The target was a biotin/lipoyl-containing protein.

Target sequence: PKAPSAAPKAAVAAPRPVSAVGTGTVAAPIPGLILKINVAVGDTVTAGQTVAIMEAMKMENNLTCAVSGVVQEIRVQKGSEVATGDVIMIIA

Starting antibody Fv, numbered sequentially along each chain: VH: EVKLVESGGGLVKPGGSLKLSCAASGFTLSDHDMSWIRQTPEKRLEWVATIFAGSSNAYYPDSVKGRFTISKDNARNTLYLQMSSLRSGDTALYYCTRRSKIELAIDVWGQGTTVTVSS VL: DVLMTQTPLSLPVSLGDQASISCRSSQSLVDSDGDNWLEWYLQKPGQSPKLLIYKGSNRFSGVPDRFSGSGSGTDFTLKISRVEAEDLGVYYCFQSFHWPKTFGSGTKLEIK

Here is the predicted structure of the unmutated complex.
Amino acid sequence: PKAPSAAPKAAVAAPRPVSAVGTGTVAAPIPGLILKINVAVGDTVTAGQTVAIMEAMKMENNLTCAVSGVVQEIRVQKGSEVATGDVIMIIA
Amino acid sequence: EVKLVESGGGLVKPGGSLKLSCAASGFTLSDHDMSWIRQTPEKRLEWVATIFAGSSNAYYPDSVKGRFTISKDNARNTLYLQMSSLRSGDTALYYCTRRSKIELAIDVWGQGTTVTVSS
Amino acid sequence: DVLMTQTPLSLPVSLGDQASISCRSSQSLVDSDGDNWLEWYLQKPGQSPKLLIYKGSNRFSGVPDRFSGSGSGTDFTLKISRVEAEDLGVYYCFQSFHWPKTFGSGTKLEIK
Repeated sequence: PKAPSAAPKAAVAAPRPVSAVGTGTVAAPIPGLILKINVAVGDTVTAGQTVAIMEAMKMENNLTCAVSGVVQEIRVQKGSEVATGDVIMIIA
Repeated sequence: EVKLVESGGGLVKPGGSLKLSCAASGFTLSDHDMSWIRQTPEKRLEWVATIFAGSSNAYYPDSVKGRFTISKDNARNTLYLQMSSLRSGDTALYYCTRRSKIELAIDVWGQGTTVTVSS
Repeated sequence: DVLMTQTPLSLPVSLGDQASISCRSSQSLVDSDGDNWLEWYLQKPGQSPKLLIYKGSNRFSGVPDRFSGSGSGTDFTLKISRVEAEDLGVYYCFQSFHWPKTFGSGTKLEIK
């Protein structure tokens, strides 16, 4: 299952998220209301993982992280209202 | 003591402009989402503007978008509503309001300031 | 916009009666955790509105236990078990889940 090896199989070789190590921010893509924070400071997260849920445009939107790492800071909580670009959390 | 005091209301002709102020005391204004809510002569309540605590970005309903601007001066602990292109339908008692951090509801209302738009 | 329909618009009561006020929303106000983003406010004559109930059923600090909120999703009720003179005024429901945030038209509680 290593990236450089020629993995033979198969059907389950669906693309898995490739872990991207680094510092990242999770920011609100649109204005809305934070409904859930799925992680805590100190948790390990993987790239593509949903870390928060927000209501916007009358539907629930998953907020995902772009990098793998450890949650360093969470700036919002359930009930926080956010605008486009507001930082939700920091991962390193 | 947590308190909000509005001022700057008055009589203005259609098409005119007016700037409302809201002095906050007993809390730091920038820690809360702040809103203007108006009460029409028919006693209906209508949300008209919010400024968000974190970003200081603003949001408006379509009825006032492009005509009203909410802003704040953190050094003076004061919220503002700049109103322009006023119409008779904007006649109302304008309340300054605070969103609580625990209940996530409007826990503080000012006494209101009256805006009358009349020819 | 989310339409908030209150009934009745006027509710005459005798002191000591039970009162019941309905609020119905055109969109659901319940989130996936089961929280309802619905508030009740009372505006007494000559005063600003004051918070009574948040998240559908929680009494705000200082609100007497004769006030209770119930309902979920689109249908909500405020009940007053024994109306007192200080309870008279206009009651508004308010939804804070969807932008723009919207109020009901109000229910005036008044003496028969």

Nothing here was measured: every structure and every outcome is a computed prediction.

The first variant, heavy-chain S55A, was predicted to reduce binding relative to the starting design. In CDR-H2, the serine had formed a hydrogen bond with target D86, and alanine lacks the hydroxyl needed for it. The variant could not be placed reliably on the target, so losing that bond was only a plausible explanation. The starting sequence remained the working design.

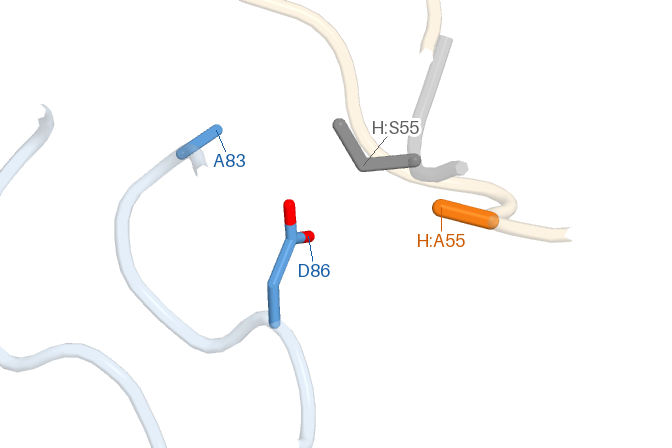
Heavy-chain S55A near target A83 and D86, with the old side chain in gray, the new one in orange and target residues in blue. Dashes in these pictures mark polar contacts in a single prediction; a bond that most other predictions lack is treated as absent in the text.

If heavy-chain K101Q and light-chain D35Y were made together, binding was expected to suffer. Heavy-chain K101 in CDR-H3 had only grazed target Q77, whereas light-chain D35 in CDR-L1 had formed a salt bridge with target K78. Removing the acid seemed the likelier cost, but the substitutions were not tested separately and the variant's position on the target was uncertain. Neither was kept.

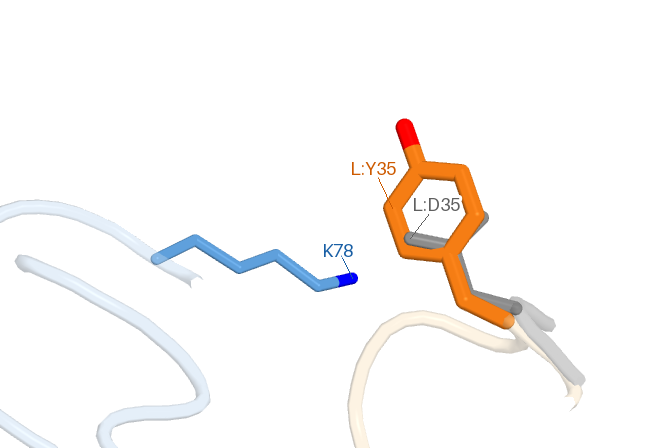
Light-chain D35Y beside target K78, with the variant laid onto the earlier design's pose.

The heavy-chain D33S variant seemed, in the predictions, to bind more strongly than the working design. The CDR-H1 aspartate had held a negative charge close to that of target E81. Serine made a hydrogen bond to E81 instead, apparently turning a repulsion into an attraction. D33S entered the working design.

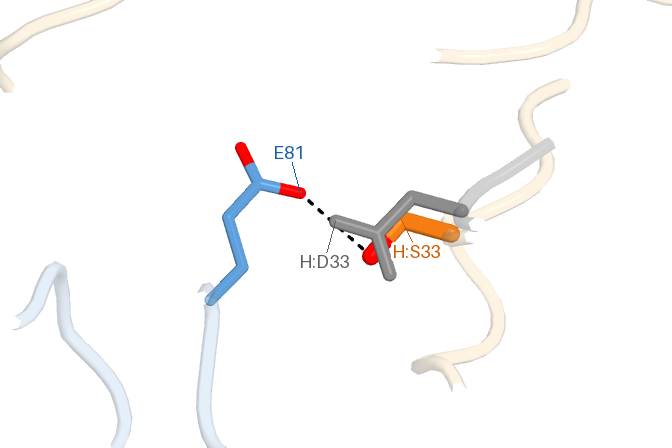
Heavy-chain D33S beside target E81.

The predicted affinity with light-chain W37Y roughly equalled that of the working design. The CDR-L1 tryptophan had rested against target L33 and G79, while tyrosine retained only L33. A smaller aromatic ring appeared adequate but offered no advantage, so tryptophan stayed.

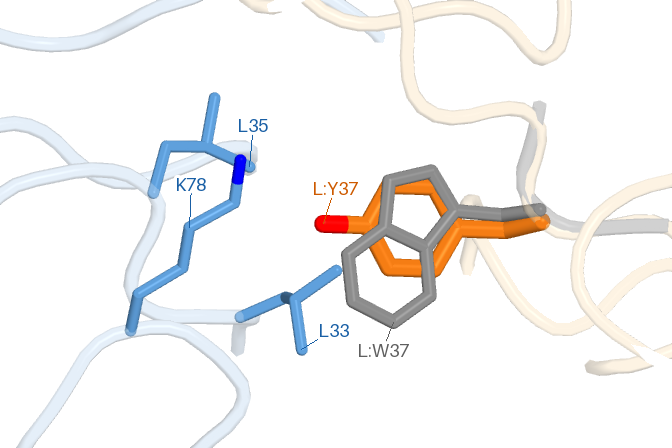
Light-chain W37Y near target L33, L35 and K78, with the old binder laid onto the new pose.

The next substitution was heavy-chain F52P, and the modelled hold on the target became far tighter. Both residues at this CDR-H2 position lay against target E81, V82 and A83. Elsewhere, light-chain W99 gained contact with target P31, and heavy-chain N57 lost contact with target A83. These shifts hardly explained so large a gain. Proline is compact and restricts the backbone, so it may have set the loop in a better-fitting shape. F52P was carried forward.

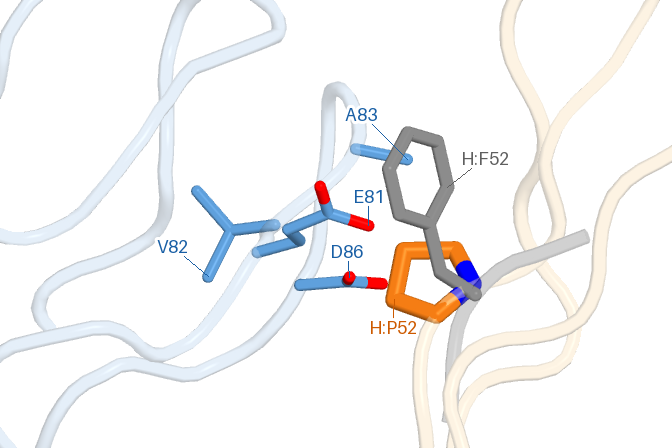
Heavy-chain F52P with target E81, V82, A83 and D86.

What light-chain K101S did to predicted binding was reduce it. The CDR-L3 lysine had formed a salt bridge with target E81, but the short, neutral serine found no lasting partner. Light-chain W99 also came away from target P31, G32 and E81, although heavy-chain Y59 gained contact with target A83. The lysine probably both balanced the acid and helped seat its own loop, and it was retained.

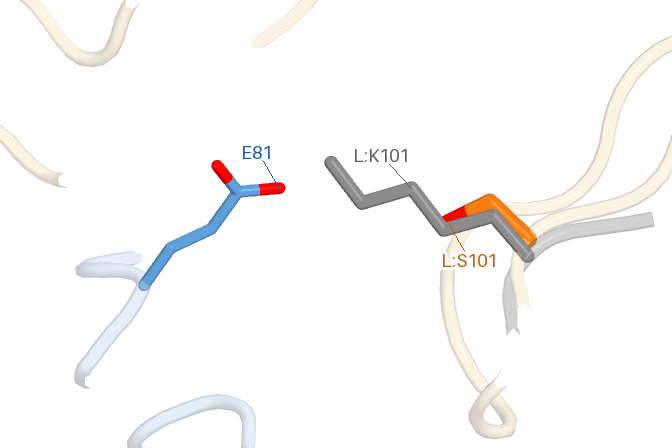
Light-chain K101S beside target E81.

If heavy-chain N57G and Y59N were combined, binding was expected to improve. In CDR-H2, N57 had by now been hydrogen-bonded to target D86 and the backbone of T84, whereas glycine only brushed target A83 and D86. Heavy-chain position 59 touched target P31 before and after, while light-chain W99 lost its contact with that residue. The contacts therefore did not explain the gain, and neither substitution could be credited alone. Both joined the working design.

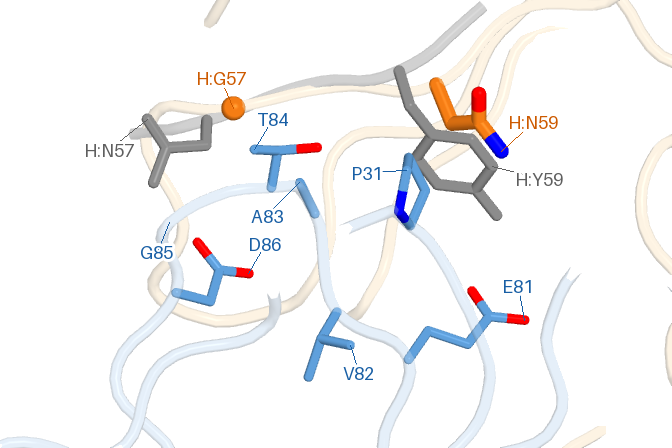
Heavy-chain N57G and Y59N with target P31 and the stretch from E81 to D86.

The heavy-chain P52L variant appeared, by computation, to bind far less strongly than the working design. Leucine still met target E81, V82 and A83, but heavy-chain S55 lost its hydrogen bond to target D86, and heavy-chain N59 left target P31. A new backbone hydrogen bond from light-chain S32 to target E60 did not compensate. Replacing proline had probably disturbed the rest of CDR-H2, and leucine was dropped.

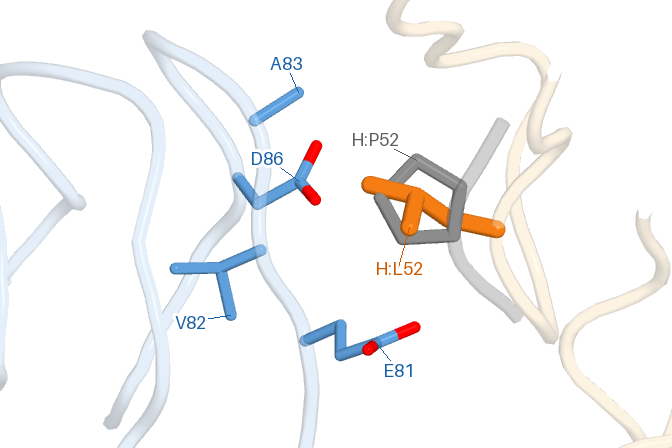
Heavy-chain P52L with target E81, V82, A83 and D86.

The computed affinity conferred by heavy-chain S55Y with light-chain W99F trailed far behind that of the working design. Tyrosine traded serine's hydrogen bond to target D86 for packing against target V76, D86 and V87 and a hydrogen bond to the V87 backbone. In CDR-L3, tryptophan had covered target G32 and E81, but phenylalanine scarcely reached target K58. Heavy-chain N59 took over contact with target A83 from heavy-chain P52 and bonded to the backbone of target V82. Despite these new contacts the pair was rejected, and either substitution could have been responsible.

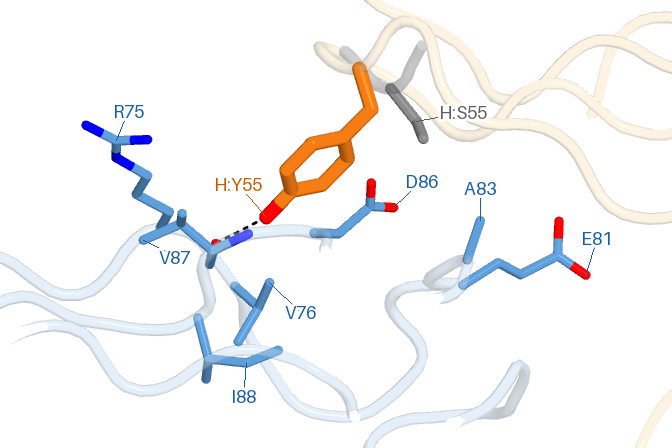
Heavy-chain S55Y among target residues including V76, D86 and V87.

Heavy-chain P52F was then paired with light-chain W37Y, and the predicted hold became far looser. Phenylalanine kept the contacts with target E81, V82 and A83, while tyrosine again kept target L33 and lost G79. The bond between heavy-chain S55 and target D86 disappeared, and light-chain H98 gained packing against target E55. Since W37Y alone had made little difference and F52P alone had helped greatly, losing proline was the likely cause. The working design was unchanged.

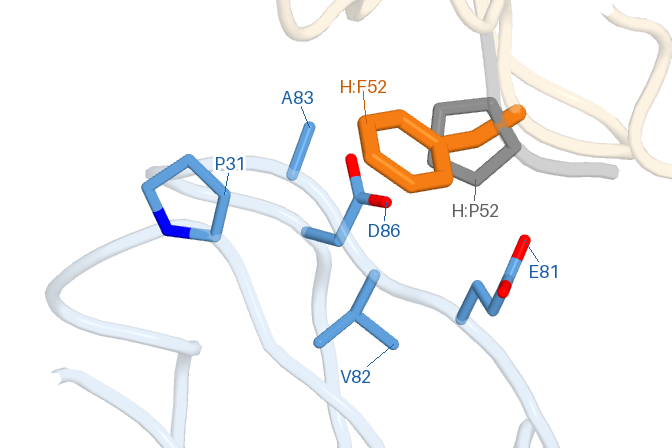
Heavy-chain P52F with target P31, E81, V82, A83 and D86.

The effect of heavy-chain R99W was to reduce predicted binding sharply. This CDR-H3 arginine had lain against target E81, formed a salt bridge with it and donated a hydrogen bond to the backbone of target G79. Tryptophan is bulky and uncharged and presumably could not fill those roles, although no dependable model of the complex emerged. Arginine stayed.

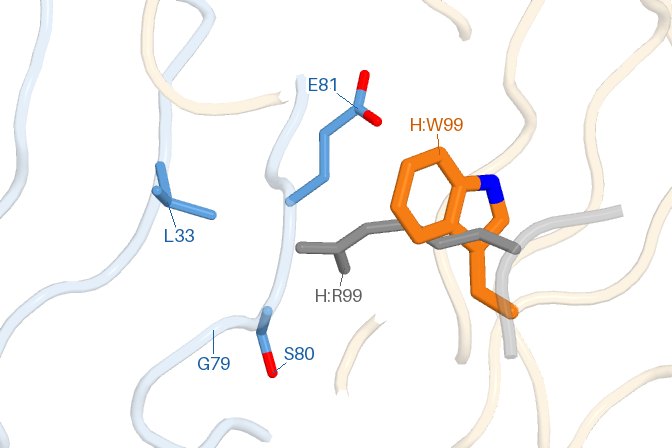
Heavy-chain R99W with target L33, G79, S80 and E81.

If light-chain D33N were made, binding was expected to be severely compromised. The CDR-L1 aspartate had formed a salt bridge with target K78, whereas asparagine bonded to the backbone of target L35. Light-chain D31 also gave up its salt bridge with K78 and settled against L35, and light-chain W37 lost target G79. New hydrogen bonding between light-chain S32 and target E60 did not make up the difference. Because asparagine is nearly the same size as aspartate, charge was probably what mattered. The aspartate was kept.

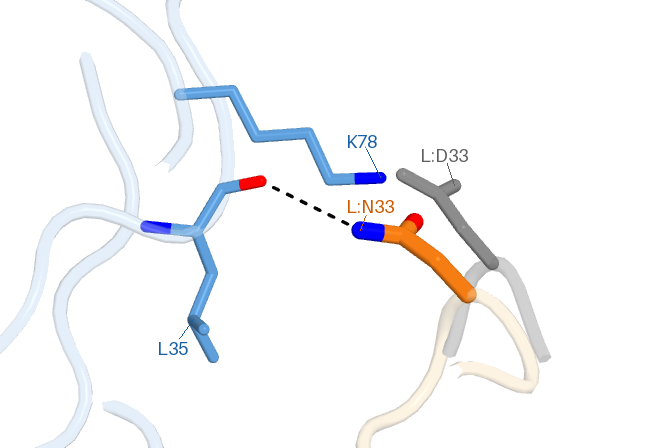
Light-chain D33N with target L35 and K78.

The heavy-chain P52Y variant seemed, as modelled, to bind much more weakly than the working design. Tyrosine touched target E81, V82 and A83 as proline had, while light-chain W99 lost its packing against E81. That loss alone was a thin explanation, but the result fitted a need for proline's small size or rigid backbone. Tyrosine was not adopted.

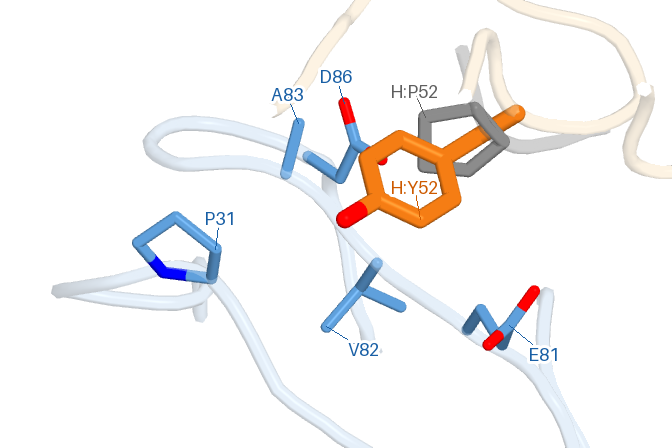
Heavy-chain P52Y with target P31, E81, V82, A83 and D86.

The affinity predicted for light-chain H98Y was about equal to that of the working design. The CDR-L3 histidine had hydrogen-bonded to target E55 and leaned on target K58. Tyrosine packed against both, perhaps making up for the missing bond with added surface contact. Histidine remained.

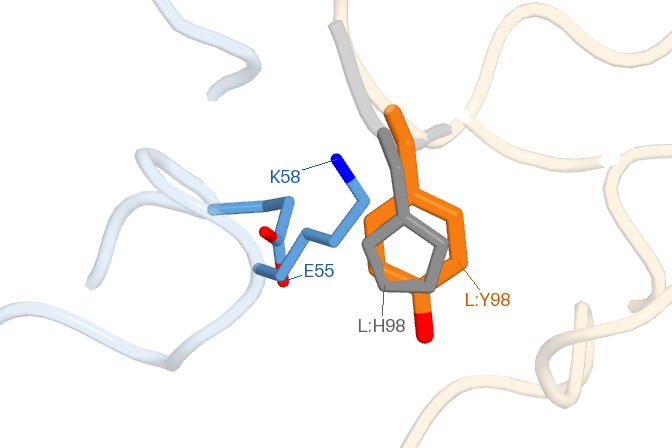
Light-chain H98Y with target E55 and K58.

Another substitution was heavy-chain S33N, and the computed hold was looser. Asparagine preserved the hydrogen bond to target E81 and added packing against it, while heavy-chain N59 gained contact with target A83 and a bond to the backbone of target V82. The contacts did not account for the decline, though the larger side chain may have crowded E81. Serine was retained.

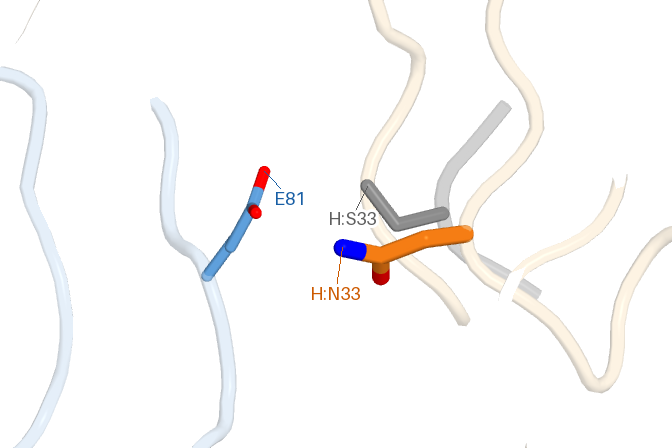
Heavy-chain S33N beside target E81.

What heavy-chain S33A and S55A together did to predicted binding was reduce it greatly. The serines had hydrogen-bonded to target E81 and D86, respectively, and the alanines only skimmed those acids. This suggested that small size was not enough without a hydroxyl. S55A had already been unfavorable alone, but the share due to S33A was unknown. Both were discarded.

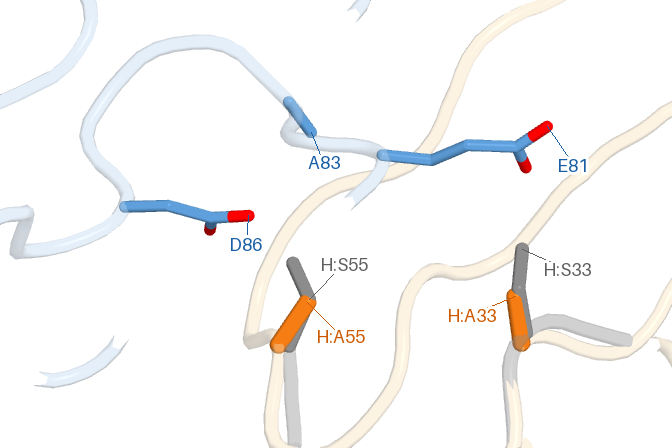
Heavy-chain S33A and S55A with target E81, A83 and D86.

The best design overall carried heavy-chain D33S, F52P, N57G and Y59N with an unchanged light chain, and it was predicted to bind far better than the starting antibody.

Final sequence: VH: EVKLVESGGGLVKPGGSLKLSCAASGFTLSDHSMSWIRQTPEKRLEWVATIPAGSSGANYPDSVKGRFTISKDNARNTLYLQMSSLRSGDTALYYCTRRSKIELAIDVWGQGTTVTVSS VL: DVLMTQTPLSLPVSLGDQASISCRSSQSLVDSDGDNWLEWYLQKPGQSPKLLIYKGSNRFSGVPDRFSGSGSGTDFTLKISRVEAEDLGVYYCFQSFHWPKTFGSGTKLEIK

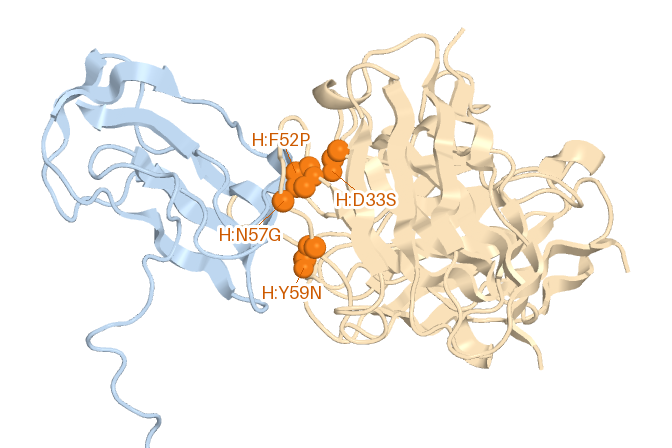
The whole final complex, with the target in pale blue, the binder in pale orange and the side chains that differ from the start as orange spheres.

The predictions favored a binder that complemented the target's charges. Target E81 was best served by positive partners, heavy-chain R99 and light-chain K101, together with a small hydrogen-bond donor, heavy-chain S33. Target K78 paired with the acidic light-chain cluster of D31, D33 and D35, and target D86 with the hydroxyl of heavy-chain S55.

For shape, the predictions favored proline at heavy-chain 52 against target E81 to A83, with heavy-chain G57 and N59 supported only as a pair. Light-chain aromatics supplied further packing: W37 on target L33 and G79, the untested F97 on target L33, L35 and E55, H98 on target K58, and W99 on target G32 and E81. Tyrosine was tolerated at light-chain 37 or 98. The predictions argued against placing an acid beside target E81, removing the charged partners of target E81 or K78, giving up the serine facing target D86, and putting a larger side chain at heavy-chain 52.